Designing a minibinder for a DUF3081 domain-containing protein

The surface the binder covers combines a helical face, where exposed hydrocarbon side chains lie among charged ones, with neighboring strands and loops that display aromatic rings. It belongs to a DUF3081 domain-containing protein from Gammaproteobacteria, and the binder is a helical protein of 92 residues. All structures and binding effects described here are computational predictions, not measurements.

Target sequence: MTHHWATRDALLLFDVIVSTGQYSEGARELSGIRAWHDYDGYTCWLSFKDLTLTITFHGGLLIECDHKQTRDEFDQQGRHLLATRKARR

Starting binder: MSELEKLLKKLKEAFEEIEDKYDDEVIEELIWMLIFFRIAIEYKQTNNKSRFKKIKEPLRPLAKKAREIAKKHKDNPKLKIFFELFKELIKQ

This is the structural model for those sequences.
């Protein structure tokens, strides 16, 4: 089932990964999702396999993915990480 | 832990107390404040002075937006605490 990402939830997911993920080669990674940002912070990215989620300051979000299965896996993993974050609060 | 990291931790704790209490437009702005401040800390810790100055540019419109949000929600003491911590972080 395809999850529709609100910008707030994508940003929270980004924050989870950059706060608790393992640093490697310019990005942070947690549960297969990588997170990084551009030099001035106006653009933040999440990636998972061939999926890229782009969040732009005051510009919304864009999800690019060629495969429905990858999108479904990302949606499931991202929802799980946000639920885990909420439980640990 | 550096002083800036301690302040960011306090800001995140204040955010967590209010993140379910406002509409998405407000919460998105608060999360962006957290994100820009984390990036600023990264650049300061790596002695990247030019990028540290650049990351402060988005902080100005965020401060303006924060004043608008505070005015609209002036009865909420937890949101006030968040903005007071944010103002302290902007000072360095």
């Amino acid at each position: 089932m395809t999850h529709h990402w609100a910008t707030r939830d994508a940003l929270l997911l980004f924050d989870v990964i950059v706060s608790t993920g393992q640093y490697s080669e310019g990005a942070r990674e947690l549960s297969g999702i990588r997170a990084w940002h551009d030099y001035d912070g106006y653009t933040c990215w999440l990636s998972f396999k061939d999926l890229t989620l782009t969040i732009t300051f005051h510009g919304g979000l864009l999800i690019e993915c060629d495969h429905k299965q990858t999108r479904d896996e990302f949606d499931q993993q991202g929802r799980h990480l946000l639920a885990t974050r909420k439980a640990r609060r | 832990m550096s002083e800036l990291e301690k302040l960011l931790k306090k800001l995140k704790e204040a955010f967590e107390e209010i993140e379910d209490k406002y509409d998405d437009e407000v919460i998105e702005e608060l999360i962006w404040m957290l994100i820009f401040f984390r990036i600023a800390i990264e650049y300061k810790q790596t002695n990247n002075k030019s990028r540290f100055k650049k990351i402060k540019e988005p902080l100005r419109p965020l401060a303006k937006k924060a004043r608008e949000i505070a005015k609209k929600h002036k009865d909420n003491p937890k949101l006030k605490i968040f903005f007071e911590l944010f103002k302290e972080l902007i000072k360095q």

Each step makes replacements in the current lead, the best design so far, and is compared with it.

Should E42R/I55V be a priority when choosing binders to make? There is no particular reason, as predicted binding is about the same. Glu42, in the binder's second helix, hydrogen-bonds to target His37, whereas arginine finds no steady partner. In the third helix, valine rests against target Asp40 as isoleucine does. The hydrogen bond appears dispensable, and the starting design remains the current lead.

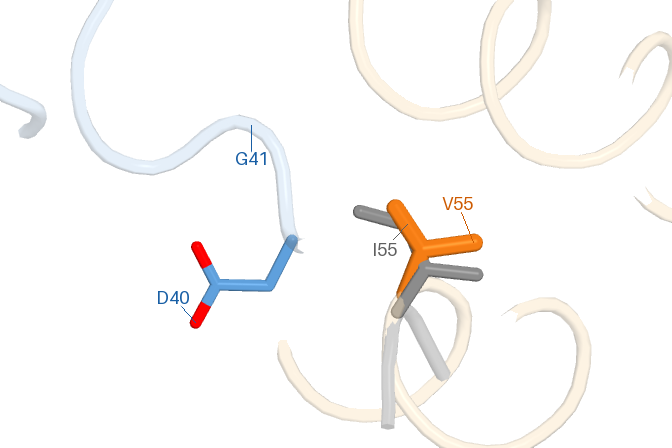
I55V beside target Asp40 and Gly41, with the old side chain gray, the new one orange and target residues blue. These views use one predicted model apiece and draw its polar contacts as dashes; the text counts only contacts that most of the models share.

Could I35V/I55A weaken the interaction? Probably not; it is predicted to stay similar. Shortening binder Ile35 keeps contact with target Phe14 but gives up Leu11, and Ala55 no longer reaches target Asp40. Both positions seem to tolerate trimming, but neither replacement is kept.

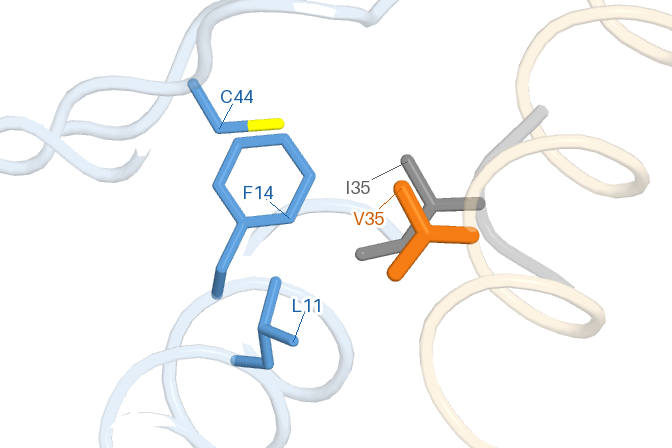
I35V with target Leu11, Phe14 and Cys44.

Would E16V/I31S compromise the binder's hold? Yes, the hold is expected to loosen. Binder Ile31 nestles against target Arg8, Leu11 and Leu12, while the small, polar serine reaches only Leu11. In the first helix, Glu16 lies against target Arg89, but valine merely grazes Arg85. Lost hydrophobic coverage is a plausible cause, though the two effects cannot be separated.

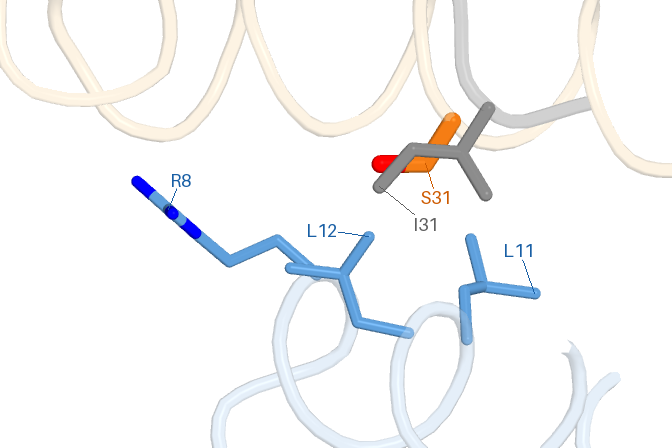
I31S with target Arg8, Leu11 and Leu12.

Does E16R/D20M raise binding? No, predicted binding is flat. Asp20, in a binder loop, forms salt bridges with target Arg8, Lys86 and Arg89, all lost with methionine. Arg16 brings a like charge close to target Arg85 but makes a backbone hydrogen bond with Arg89. Salt bridges in this basic patch may be worth little, perhaps because water competes for them. The current lead stands.

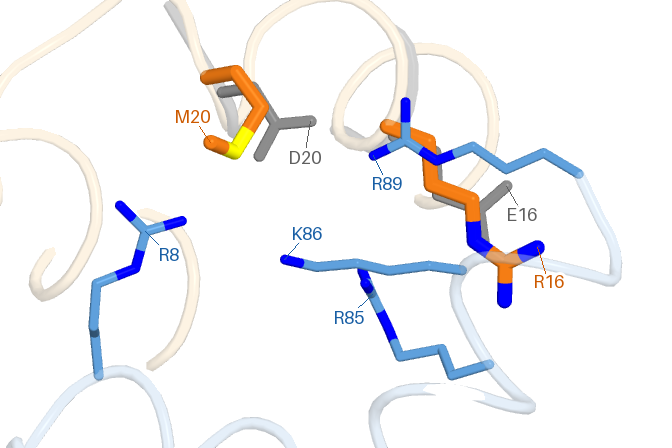
E16R/D20M with target Arg8, Arg85, Lys86 and Arg89.

Does I39E/I55A deserve priority? No, predicted binding falls. Glutamate keeps binder Ile39's contact with target His37 and adds Tyr39, while Ala55 leaves target Asp40. Nearby, binder Glu42 and Tyr43 lose their hydrogen bonds to the target. Since I55A was tolerated earlier, suspicion falls on the new charge, which sits near an already acidic target loop.

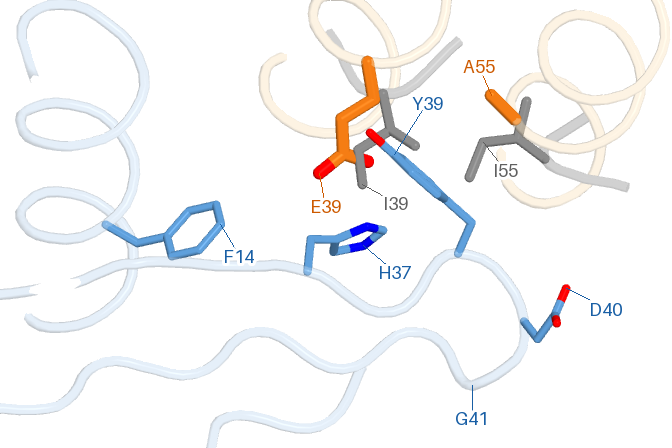
I39E/I55A with target Phe14, His37, Tyr39, Asp40 and Gly41.

Could I31Q/W32Y weaken the interaction? That is unlikely, as the prediction changes little. Binder Trp32 spans target Leu11, Cys44, Ile55, Thr56 and Phe57; tyrosine retains Leu11 and Phe57. Gln31 gives up target Leu12 but hydrogen-bonds to the backbone of Arg8. An aromatic ring and a long polar neighbor apparently suffice here, though the pair is not carried forward.

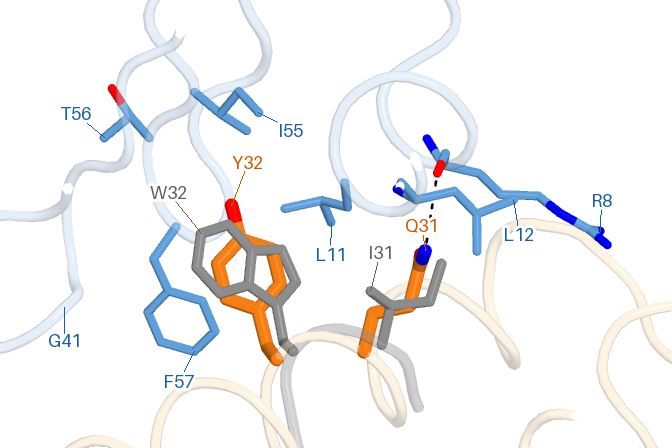
I31Q/W32Y with target Arg8, Leu11, Leu12, Gly41, Ile55, Thr56 and Phe57.

Would E19S/M33G compromise the hold? On the contrary, it is predicted to tighten, and this design becomes the current lead. At binder loop position 19, serine keeps glutamate's backbone hydrogen bond to target Arg8 but drops the salt bridges to Arg85 and Arg89. Neither methionine nor glycine at position 33 steadily touches the target. Binder Lys54 gains contact with target Asp40, but the contacts do not really explain the improvement.

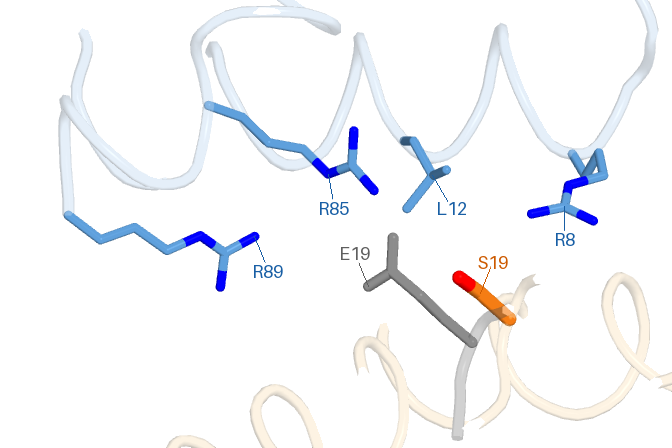
E19S with target Arg8, Leu12, Arg85 and Arg89.

Does E28A/F36Y raise binding? No, it lowers predicted binding sharply. Binder Phe36 fits against target Gly41, Tyr42 and Phe57; tyrosine hydrogen-bonds to the Gly41 backbone but loses Tyr42. Ala28 keeps glutamate's contact with target Arg8 and loses Thr7. Binder Pro58 also parts from target Tyr42, so the added hydroxyl may disturb a snug aromatic cluster, although the alanine could share the blame.

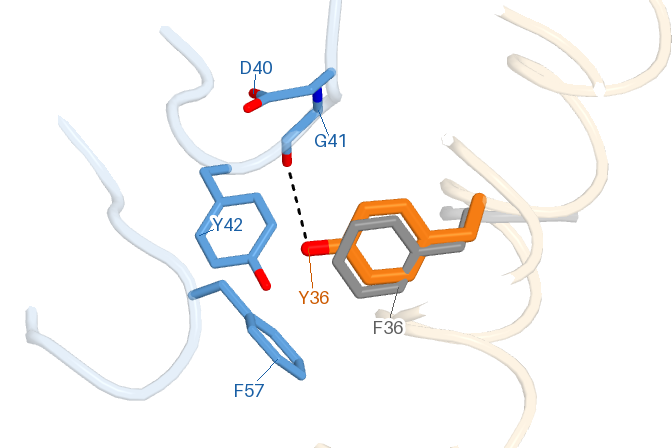
F36Y with target Asp40, Gly41, Tyr42 and Phe57.

Should Y43I/P58W go on the list to make? No, predicted binding drops steeply. Binder Tyr43 lies against target Tyr39 and hydrogen-bonds to its backbone, whereas isoleucine only brushes it. Tryptophan keeps binder Pro58's contact with target Tyr42 and adds a hydrogen bond, yet binder Lys54 and Ile55 both leave target Asp40. Its bulk may push the third helix away from this loop.

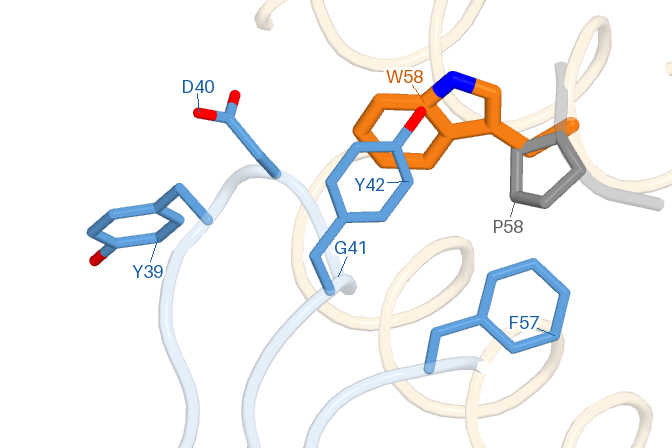
P58W with target Tyr39, Asp40, Gly41, Tyr42 and Phe57.

Could W32I/R51W weaken the interaction? Yes, it is predicted to be far weaker. In the current lead, Trp32 bridges the target's helix and strands, and Arg51 leans on target Tyr39. The variant cannot be placed reliably, so its contacts are unknown. Losing the broad ring at position 32 is a reasonable suspect, but R51W is never tested separately.

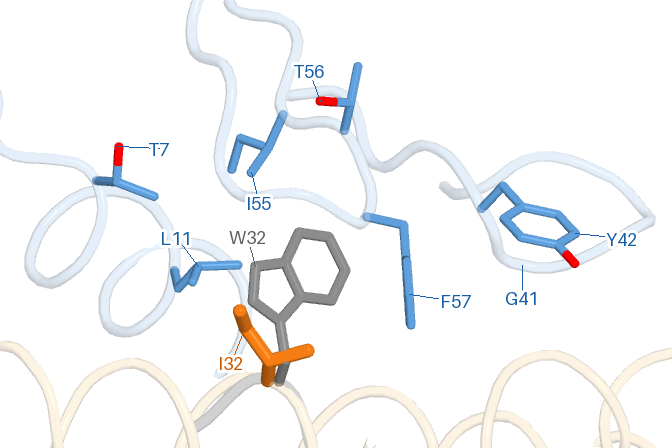
W32I with target Thr7, Leu11, Gly41, Tyr42, Ile55, Thr56 and Phe57.

Would E16N/I39V loosen the binder's hold? Yes, the modelled hold suffers greatly. Binder Glu16, which in the current lead forms a salt bridge with target Arg85, gives way to an asparagine making hydrogen bonds with Arg85 and Lys86. Val39 still touches target His37, while binder Lys54 loses target Asp40. These modest shifts do not account for so large a drop.

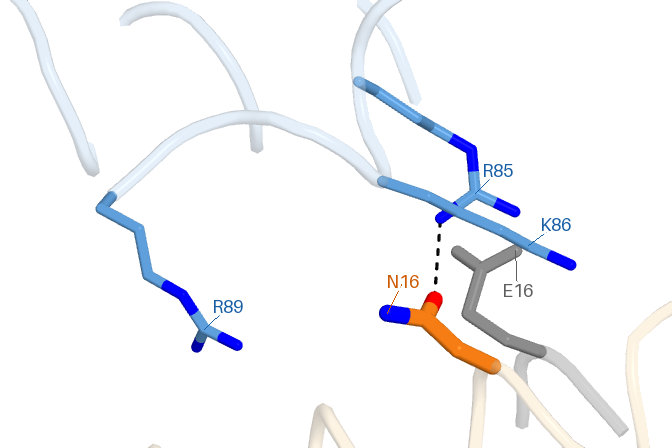
E16N with target Arg85, Lys86 and Arg89.

Does I31L/I55V raise binding? It does in the prediction, and both replacements enter the current lead. Binder Ile31 by now touches only target Leu11 and Leu12, and leucine reaches Arg8 as well. Val55 keeps the contact with target Asp40. Because I55V was earlier part of a neutral pair, the likelier contributor is leucine, whose branch farther from the backbone may fit the target helix better.

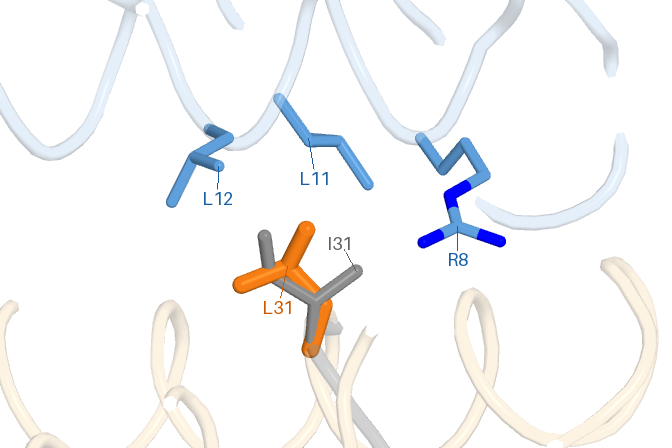
I31L with target Arg8, Leu11 and Leu12.

Is I27V/L62F worth prioritizing? No, predicted binding falls a long way. Valine, like binder Ile27, touches target Arg8, but the backbone hydrogen bond between binder Ser19 and that arginine disappears. In the third helix, Leu62 meets target Phe57, while phenylalanine makes no lasting contact. Either replacement might unsettle how the binder's helices sit.

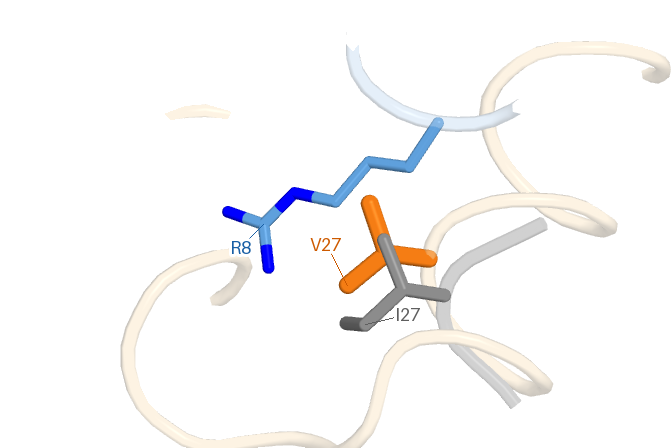
I27V with target Arg8.

Could W32Q/L62F weaken the interaction? Yes, a large loss is predicted. Of binder Trp32's partners, glutamine retains only target Phe57, adding a hydrogen bond to the Gly41 backbone. Phe62 does reach target Phe57 this time, as leucine does, but binder Arg38 loses its salt bridge to target Asp15. Uncovering the hydrophobic patch probably hurts, though L62F also appears in the previous step's decline.

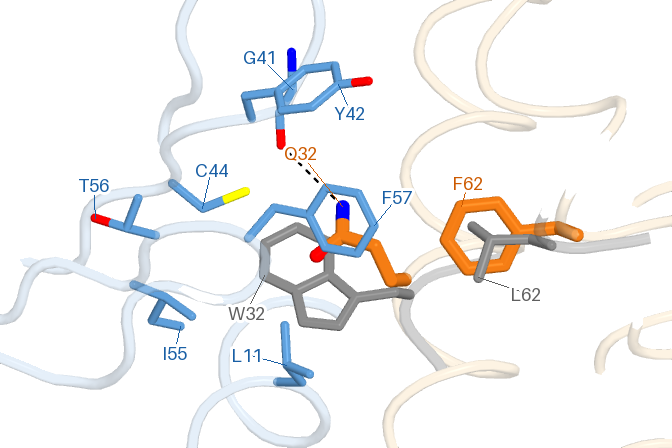
W32Q/L62F with target Leu11, Gly41, Tyr42, Cys44, Ile55, Thr56 and Phe57.

Would Y43H/P58V compromise the hold? Yes, it is expected to slacken. Histidine preserves binder Tyr43's packing and backbone hydrogen bond with target Tyr39, and valine, like binder Pro58, touches target Tyr42 and Phe57. The losses are indirect: binder Phe36 leaves target Tyr42, and binder Lys54 leaves target Tyr39. Precise shape may therefore matter around this loop.

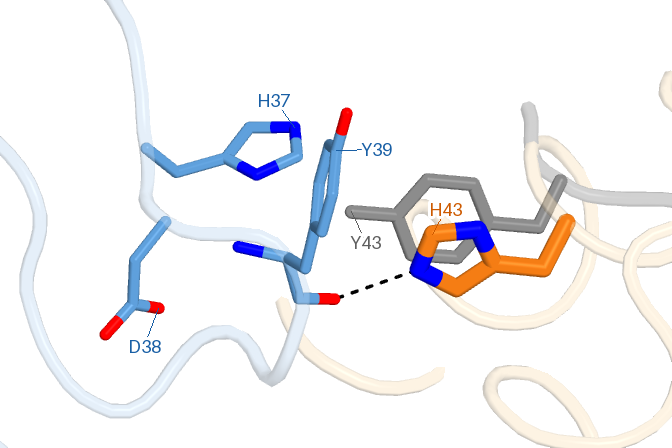
Y43H with target His37, Asp38 and Tyr39.

Does F15Y/L34F raise binding? No, computed binding is much lower. Binder Phe15 rests on target Leu12, which tyrosine only skims, and position 34 hardly reaches target Asp15 with either side chain. Binder Leu62 also loses target Phe57. Both replacements add bulk, which may distort the binder's own packing.

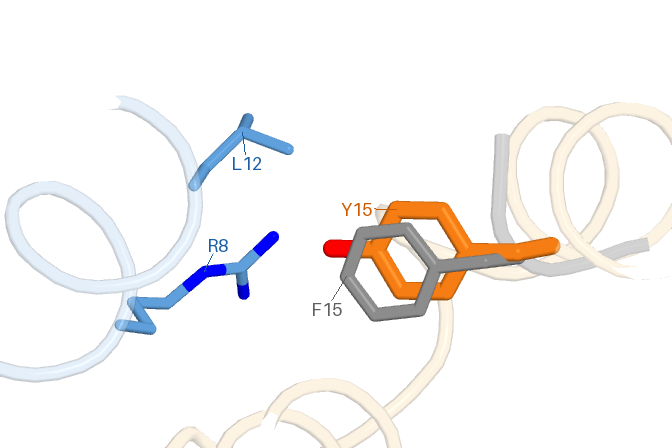
F15Y with target Arg8 and Leu12.

Should K12R/E29I be given priority? No, predicted binding declines heavily. Arginine keeps binder Lys12's salt bridge to target Asp15, but binder Arg38 loses its own to the same residue. Isoleucine abandons the hydrogen bond and packing that binder Glu29 makes with target His58. Either disruption could be responsible.

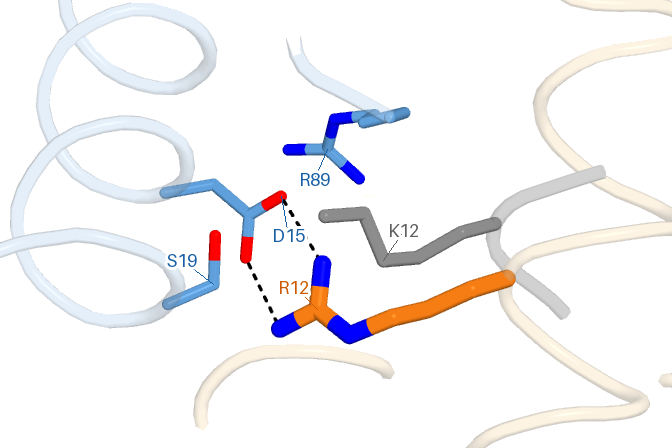
K12R with target Asp15, Ser19 and Arg89.

The best design overall carries E19S/I31L/M33G/I55V. Its predicted binding is far better than that of the starting design, and its interface is modelled with confidence.

Final binder: MSELEKLLKKLKEAFEEISDKYDDEVIEELLWGLIFFRIAIEYKQTNNKSRFKKVKEPLRPLAKKAREIAKKHKDNPKLKIFFELFKELIKQ

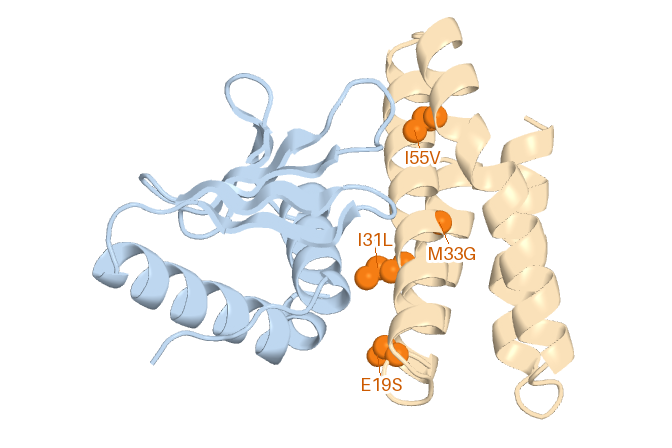
The final complex, with the target pale blue, the binder pale orange and side chains that differ from the start as orange spheres.

What does this target want? With the caution that every replacement was tested in a pair, the predictions favor a hydrophobic center on the binder's second helix. That means leucine at 31 against target Arg8, Leu11 and Leu12, an aromatic ring at 32 spanning Leu11 and Phe57, and phenylalanine at 36 against Gly41, Tyr42 and Phe57. Around it, they favor keeping binder Ile39, Tyr43 and Pro58 along the target loop from His37 to Tyr42, together with binder Phe15, Ile27 and Leu62.

Among polar contacts, the predictions favor binder Lys12 and Arg38 at target Asp15, and binder Glu29 at target His58. Salt bridges from binder positions 19 and 20 appear expendable, and positions 35, 42 and 55 allow some change. They argue against a nonaromatic residue at 32, serine at 31, a negative charge at 39, and added bulk or hydroxyl groups at 15, 34, 36, 58 and 62, even where these offer a new hydrogen bond.